Client: A tyrosine stands out at this site, on a strand beside two isoleucines and among charged residues. It belongs to the ATP synthase F1 complex delta/epsilon subunit N-terminal domain-containing protein of Candidatus Beckwithbacteria.

The target is: MAEDKSKLHLIIVDPDKIIYEGDALRVFAPGKIAELALLPQHTPLYSELTAGTIKVEEVSGGNQEFKIDGGVAKIQNNELHILIGF

The starting nanobody is: QVQLAESGGGLVQPGGSLRLSCSASGGTSGITNMGWYRQAPGKQRELVASILRSRRKWTNYADSVKGRFTISRDNVEKRVYLEMNNLKPEDTAVYYCNAKRRRRDYWGQGTQVTVSS

A model of the two together, with the target as the first chain:
């Protein structure tokens, strides 16, 4: 397998536990003003999320969607953490 | 290490049904989701269905299988099933069980599903 520095590690959590963990090529999240496109090597960002859908293009070949009521996204060093359900 | 074993593949006529089963063994604590992916000859692997451990009961399906396929987990969430109904020739592929644990994907060896007259 070729080394792939063009991926994000995505963790979605609520206060109880980790809901989803996986590697993604790209993640879309419902930002307050507009949909965020979150890609590998993104500059550090902390953003509030509104109700909407998180869309995940997985490295493993899938497209996952998670409908949320809001949350917070933090991306840094190819780590994308999304906290929901608070 | 998580070890995945699939069963239930086979040859079926269009309109038929199959049930795939996948059991996880080994270090299964910490699995966040399990699912099924498929790969047809000459195509990239695609998600078919996934089910998350969360009590929100999130499931995801590829658009091409919605309404025809159903994913489920047993009560200890160490086994997943894929009920495939109204099968079509385009569903022909090798189906792979997947489990995501911590920072890793684990894959079964695959089971062939062939839908042909």
């Amino acid at each position: 397998m070729a080394e792939d520095k063009s991926k994000l590690h995505l963790i979605i959590v609520d206060p109880d536990k980790i809901i989803y963990e996986g590697d993604a090529l790209r993640v879309f999240a419902p930002g307050k003003i507009a949909e965020l496109a979150l890609l590998p090597q993104h500059t550090p960002l902390y953003s509030e999320l509104t109700a909407g859908t998180i869309k995940v293009e997985e490295v493993s070949g899938g497209n996952q969607e998670f409908k949320i009521d809001g949350g917070v996204a933090k991306i840094q060093n190819n780590e994308l953490h999304i906290l929901i359900g608070f | 290490q998580v070890q995945l074993a699939e069963s239930g593949g086979g040859l079926v006529q269009p309109g038929g049904s199959l049930r795939l089963s996948c059991s996880a063994s080994g270090g299964t604590s910490g699995i966040t989701n399990m699912g099924w992916y498929r790969q047809a000859p000459g195509k990239q692997r695609e998600l078919v269905a996934s089910i998350l451990r969360s009590r929100r009961k999130w499931t995801n399906y590829a658009d091409s299988v919605k309404g025809r396929f159903t994913i489920s987990r047993d009560n200890v969430e160490k086994r997943v099933y894929l009920e495939m109904n109204n099968l079509k020739p385009e569903d022909t592929a090798v189906y792979y069980c997947n489990a995501k644990r911590r920072r890793r994907d684990y894959w079964g060896q695959g089971t062939q599903v062939t839908v042909s007259s």

Consultant: That is the target's Tyr20, with each chain numbered sequentially rather than by an antibody scheme. Every structure and binding outcome here is computed, not measured.

Client: How do Arg55→Asp in CDR2 and Arg103→Asn in CDR3 look for binding?

Consultant: Promising: predicted binding improves. Position 55 trades a salt bridge with target Asp16 for one with Lys17. Position 103 gives up its bridge to target Glu79, stays against His9 and hydrogen-bonds to Asp23. Either replacement could be responsible, and both carry forward in the parent, the best design so far.

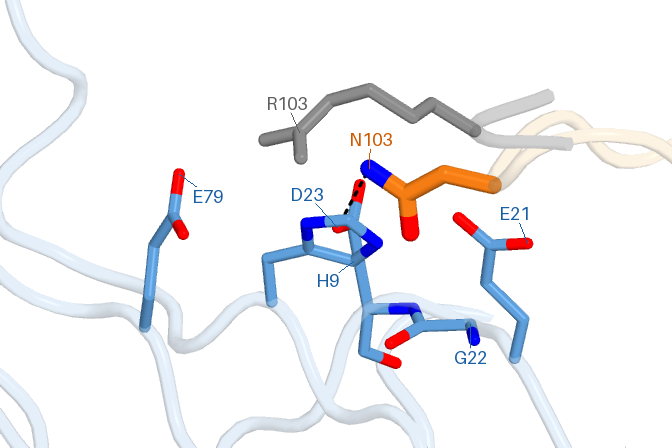
Arg103→Asn near target His9, Asp23 and Glu79, with the old side chain gray, the new one orange and target residues blue. The close-ups each come from a single predicted structure, whose polar contacts are dashed; the description keeps to bonds found in a majority of the models.

Client: Can you tell me how binding shifts, if at all, with Asp55→Asn and Trp58→Glu?

Consultant: It shifts sharply downward in the prediction, with no reliable pose. The parent's Trp58 lies against target Ile19, Phe66 and Ile84, a hydrophobic patch that probably suits glutamate poorly. Losing the charge that pairs with target Lys17 may also hurt.

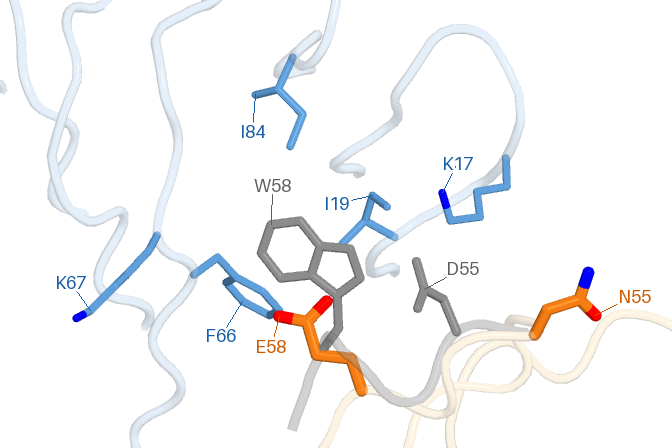
Trp58→Glu and Asp55→Asn, with target Lys17, Ile19, Phe66 and Ile84.

Client: Do Ser50→Lys and Asp55→Gly leave binding unchanged?

Consultant: No, predicted binding falls steeply, and the candidate's placement is uncertain. The parent's small Ser50 hydrogen-bonds to target Gln64, where lysine may not fit, while glycine cannot bridge to target Lys17.

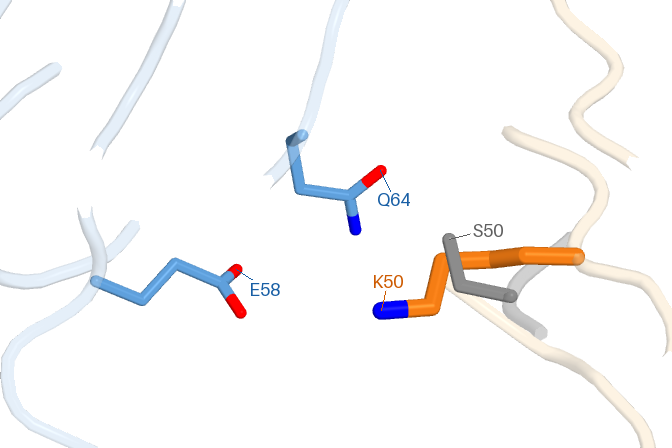
Ser50→Lys, with target Glu58 and Gln64.

Client: How do Arg102→Tyr and Asn103→Lys look?

Consultant: Very poor; modelled binding deteriorates greatly, with no dependable complex. The parent's Arg102 only grazes target Glu21, whereas Asn103 hydrogen-bonds to the side chain and backbone of target Asp23. Disturbing those bonds is a plausible cause, but the tyrosine could contribute.

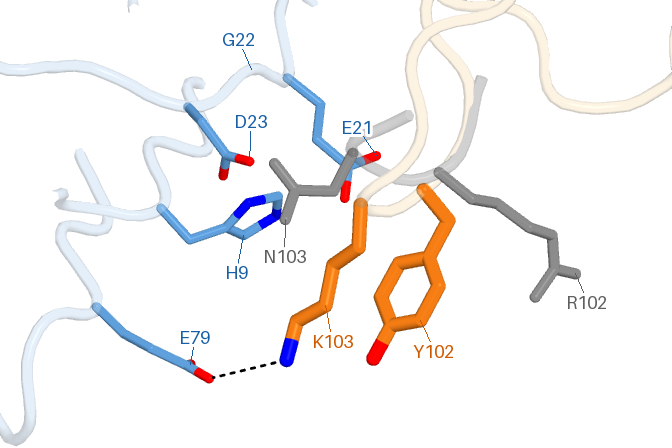
Asn103→Lys and Arg102→Tyr, with target His9, Glu21 and Asp23.

Client: How does binding shift, if at all, with Arg102→Gly alone?

Consultant: It is predicted to shift downward. Glycine, like arginine, hardly reaches target Glu21, but elsewhere the binder's Asp55 loses target Lys17 and the binder's Tyr37 leaves target Gly62. The local contacts don't explain this; a looser loop might alter the fit.

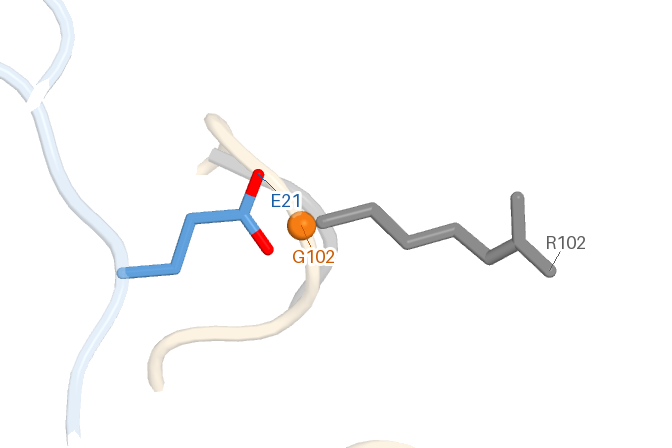
Arg102→Gly beside target Glu21.

Client: Does Leu52→Phe in CDR2 leave binding unchanged?

Consultant: No, computed binding goes down. Leucine rests on target Lys17 and Ile19, while phenylalanine meets Tyr20, Gln64 and Phe66 instead. The binder's Asp55 loses its salt bridge, suggesting that the larger ring displaces the loop.

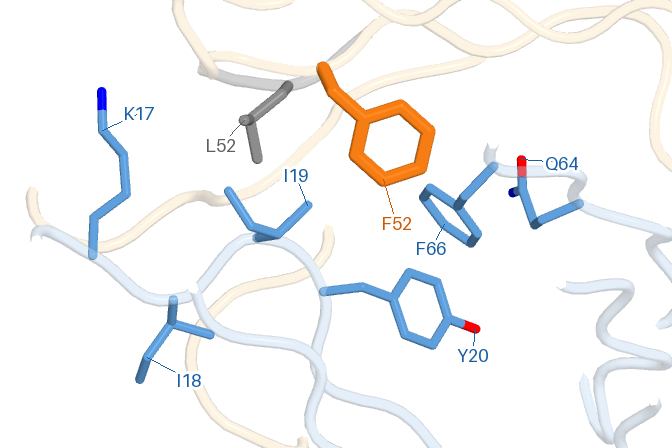
Leu52→Phe among target Lys17, Ile19, Tyr20, Gln64 and Phe66.

Client: How do Asp55→Asn and Asp105→Ser look for binding?

Consultant: Poor; predicted binding deteriorates badly, and no trustworthy pose emerges. Both remove a negative charge, one paired with target Lys17 and the other only skimming target Ser60. Their effects can't be separated here.

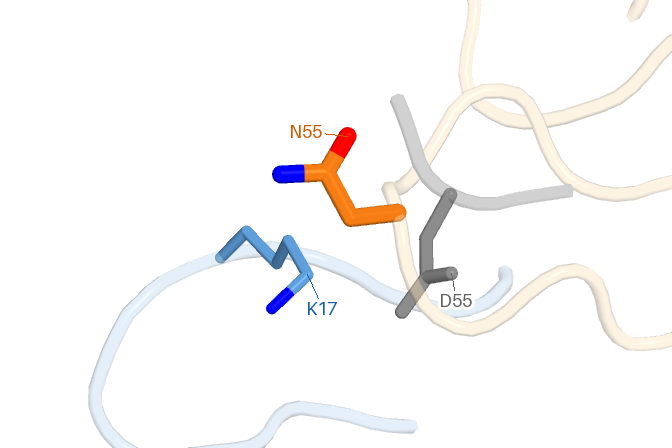
Asp55→Asn beside target Lys17.

Client: Can you tell me how binding shifts with Ser50→Arg?

Consultant: It shifts far downward in the prediction, leaving the pose unresolved. This replacement is enough on its own. As with lysine, a long cationic side chain probably crowds the space where serine bonds to target Gln64.

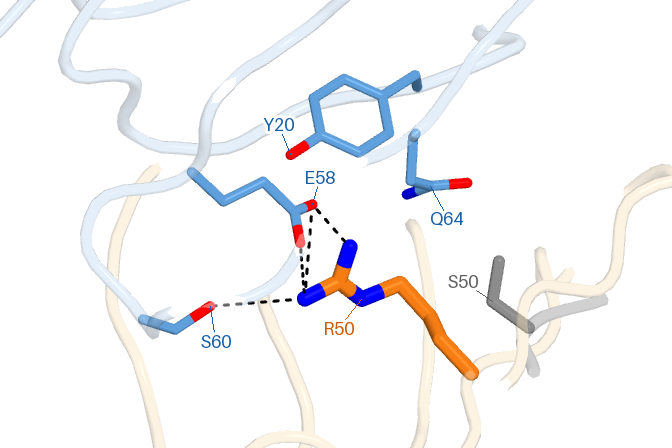
Ser50→Arg, with target Tyr20, Glu58, Ser60 and Gln64.

Client: Does Thr32→Arg in CDR1 leave binding unchanged?

Consultant: Yes, predicted binding is about the same. Arginine keeps threonine's contact with target Ile18 and adds a salt bridge to Glu21. Surface ion pairs often barely repay the cost of shedding water, which may apply here. The parent keeps threonine.

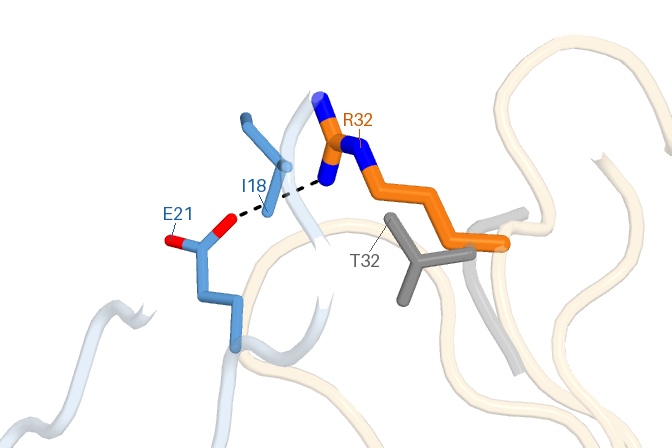
Thr32→Arg, with target Ile18 and Glu21.

Client: How does Leu52→His look?

Consultant: Very promising: predicted binding improves greatly. Histidine preserves leucine's packing against target Lys17 and Ile19 and adds a hydrogen bond to the backbone of Ile18. Its ring nitrogen apparently satisfies a polar group on the strand, which leucine cannot do. This candidate becomes the parent.

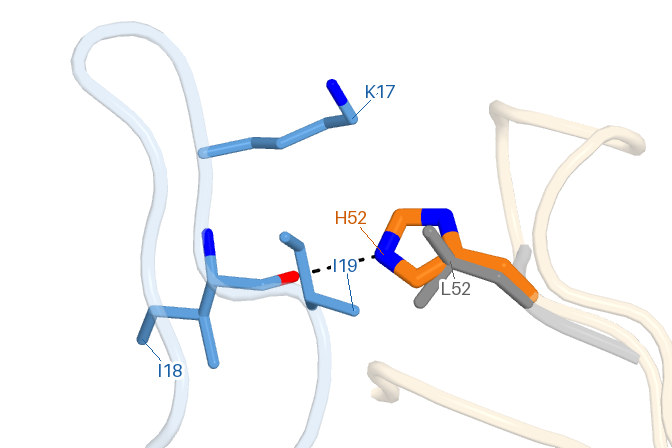
Leu52→His against target Lys17, Ile18 and Ile19.

Client: How does binding shift, if at all, with Asp105→Arg?

Consultant: Steeply downward, by the prediction, with no credible placement. The parent's Asp105 only brushes target Ser60, so direct contacts don't explain it. The reversed charge or added bulk might unsettle CDR3.

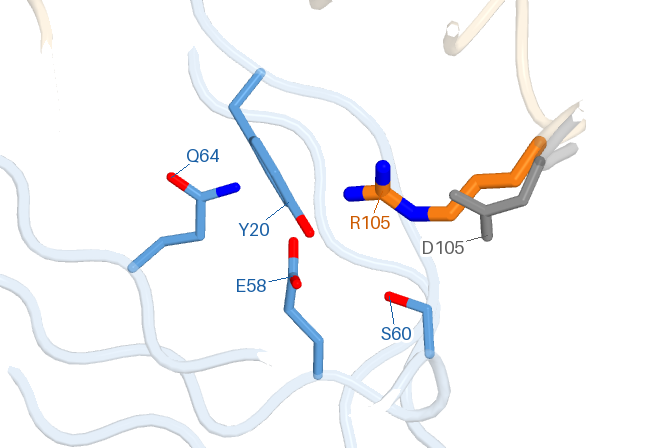
Asp105→Arg laid onto the parent's pose, with target Tyr20, Glu58, Ser60 and Gln64.

Client: Do Asn33→Gln and Arg102→Gly leave binding unchanged?

Consultant: No, modelled binding goes up. Asn33 scarcely reaches target Ile19 and Tyr20, while the longer glutamine lies against Tyr20 and hydrogen-bonds to Gln64. Gly102 stays peripheral, and its neighbour Asn103 loses contact with target Glu21 and the Asp23 backbone. Since the glycine alone is unfavorable in an earlier parent, glutamine is the likelier source of the gain, though no candidate isolates it. Both join the parent.

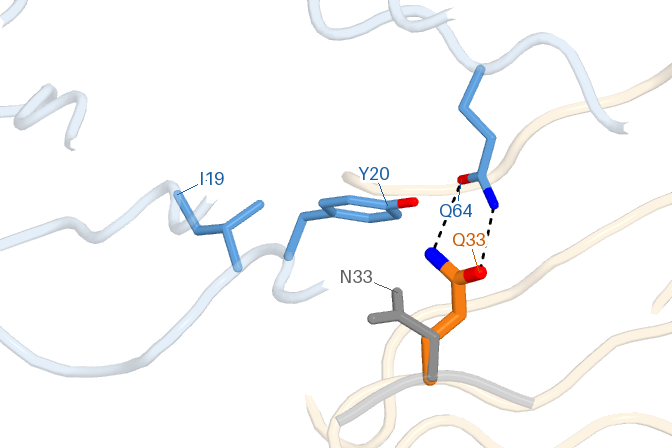
Asn33→Gln, with target Ile19, Tyr20 and Gln64.

Client: How do His52→Phe and Asn103→Arg look?

Consultant: Very poor; predicted binding deteriorates sharply. Phenylalanine retains only target Ile19, losing Lys17 and the backbone bond to Ile18. Arginine replaces the hydrogen bonds to target His9 and Asp23 with a salt bridge to Asp23, but sits near the like charge of target Lys7. Both replacements may cost something.

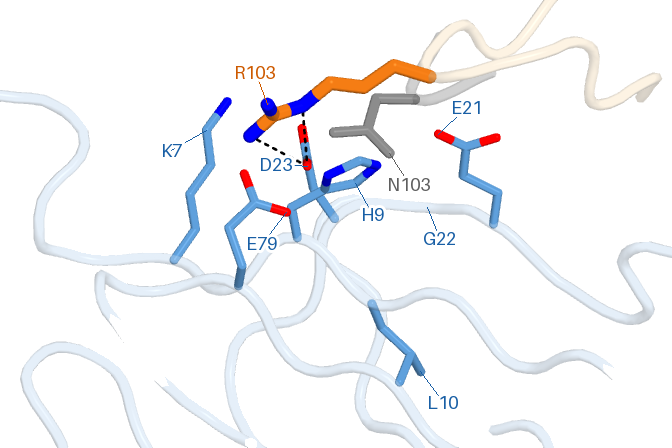
Asn103→Arg, with target Lys7, His9 and Asp23.

Client: Can you tell me whether binding shifts with Asp105→Glu?

Consultant: It doesn't appreciably shift in the prediction. Either acid just skims target Ser60, although the binder's Asn103 loses its packing against target His9. Keeping the charge may be what makes this tolerable. The parent retains aspartate.

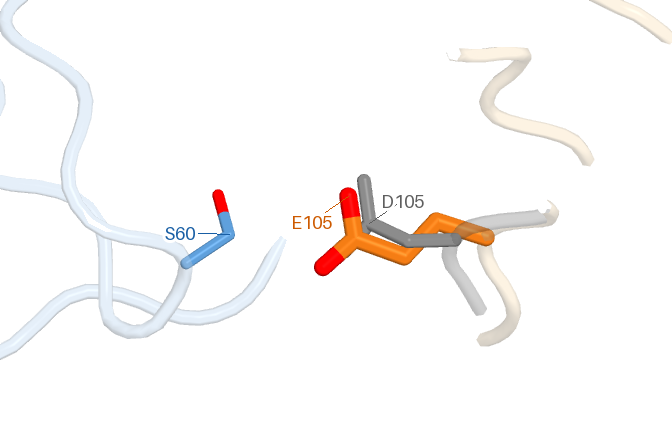
Asp105→Glu beside target Ser60.

Client: Do Gln33→Met and Trp58→Leu leave binding unchanged?

Consultant: No, expected binding goes down. Methionine touches target Tyr20 and Phe66 but gives up the hydrogen bond to Gln64. Leucine reaches only target Ile19, where tryptophan also covers Phe66, Lys67 and Ile84. Either loss could account for the decline.

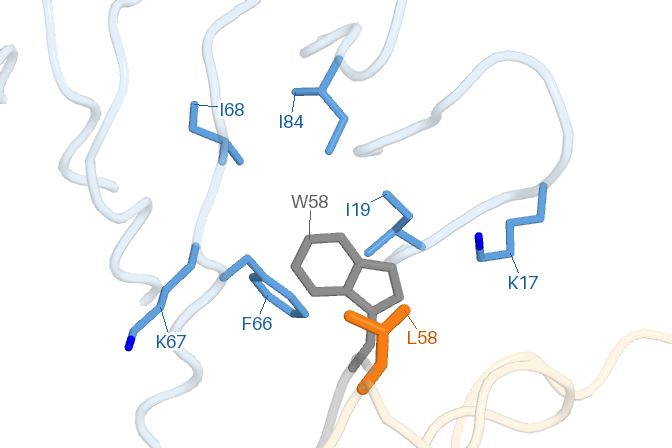
Trp58→Leu, with target Ile19, Phe66, Lys67 and Ile84.

Client: How do His52→Leu and Asp105→Asn look?

Consultant: Poor; computed binding deteriorates greatly. Leucine still meets target Lys17 and Ile19 but lacks the bond to the Ile18 backbone, probably undoing histidine's gain. Asn105 remains marginal at target Ser60, though its lost charge may matter, and the binder's Trp58 loses target Lys67.

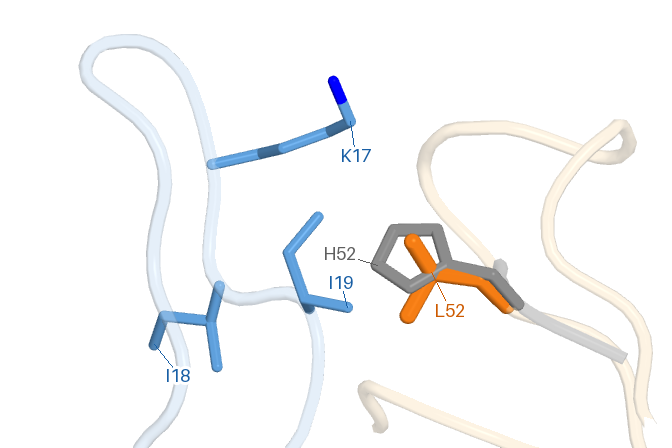
His52→Leu against target Lys17, Ile18 and Ile19.

Client: How does binding shift, if at all, with Gln33→Tyr and Asp55→Arg?

Consultant: It is predicted to shift far downward, without a convincing pose. Tyrosine may be too bulky for glutamine's place by target Tyr20 and Gln64. Arginine removes the acid paired with target Lys17, but the starting design docks with Arg55, so that alone may not explain it.

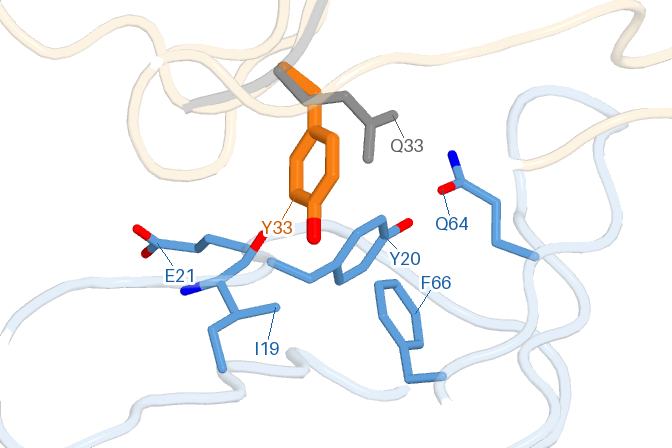
Gln33→Tyr laid onto the parent's pose, with target Tyr20, Gln64 and Phe66.

Client: Do Trp58→Tyr and Lys100→Glu leave binding unchanged?

Consultant: No, predicted binding drops heavily, and the docking is uncertain. The parent's Lys100 lies along target Tyr20 and pairs with Glu58, which would probably repel a glutamate. Tyrosine may also cover less of the hydrophobic patch than tryptophan.

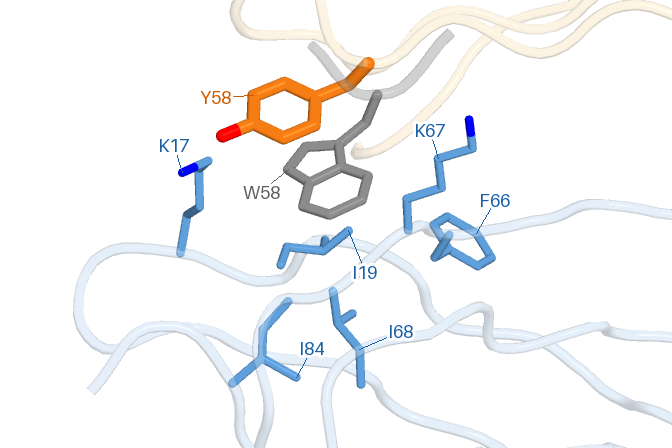
Trp58→Tyr laid onto the parent's pose, with target Ile19, Phe66, Lys67 and Ile84.

Client: How does Gly102→Ala look?

Consultant: Unremarkable, with predicted binding essentially unchanged. Both residues only graze target Glu21 and Gly22, so the added methyl seems to find little to engage. Glycine stays.

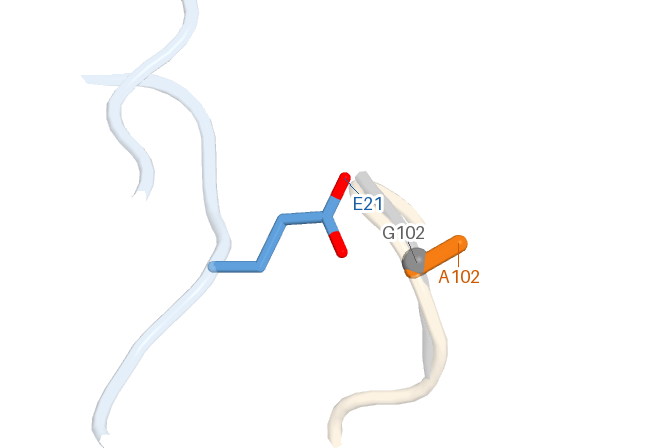
Gly102→Ala beside target Glu21.

Client: Which design comes out best overall?

Consultant: The parent carrying Asn33→Gln, Leu52→His, Arg55→Asp, Arg102→Gly and Arg103→Asn. Its predicted binding is far better than the starting design's, and its interface is modelled with confidence.

Its sequence is: QVQLAESGGGLVQPGGSLRLSCSASGGTSGITQMGWYRQAPGKQRELVASIHRSDRKWTNYADSVKGRFTISRDNVEKRVYLEMNNLKPEDTAVYYCNAKRGNRDYWGQGTQVTVSS

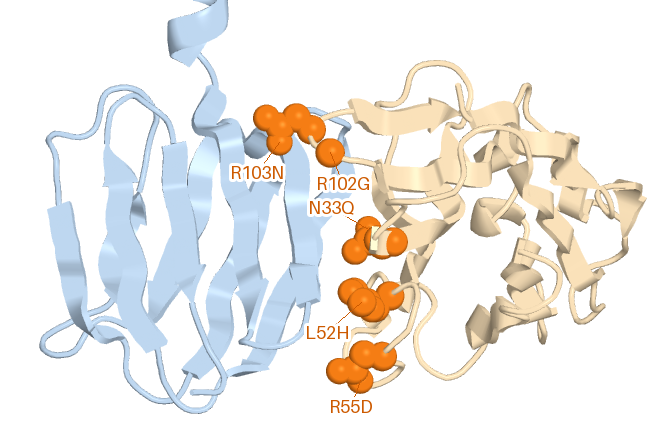
The whole final complex, with the target pale blue, the binder pale orange and side chains that differ from the start as orange spheres.

Client: So what does this target want from a binder?

Consultant: The predictions favor side chains that both pack against its strands and hydrogen-bond to them. The clearest case is histidine at binder position 52, bonding to the backbone of target Ile18. They also favor keeping the small, polar Ser50 facing target Gln64.

With less certainty, because the evidence comes from paired replacements, they favor Gln33 at target Tyr20 and Gln64, an acidic Asp55 at target Lys17, and a neutral Asn103 at target His9 and Asp23. The same goes for the broad ring of Trp58 over target Ile19, Phe66 and Ile84, and the positive Lys100 at target Glu58. Binder position 105 accepts either acid, while arginine at 32 or alanine at 102 adds little.

They disfavor long cationic side chains at binder position 50, leucine or phenylalanine at 52, and arginine at 105. Candidates that shrink Trp58, reverse the charge at 100, put a positive charge at 103, or remove the acid at 55 or 105 are also predicted to bind less well.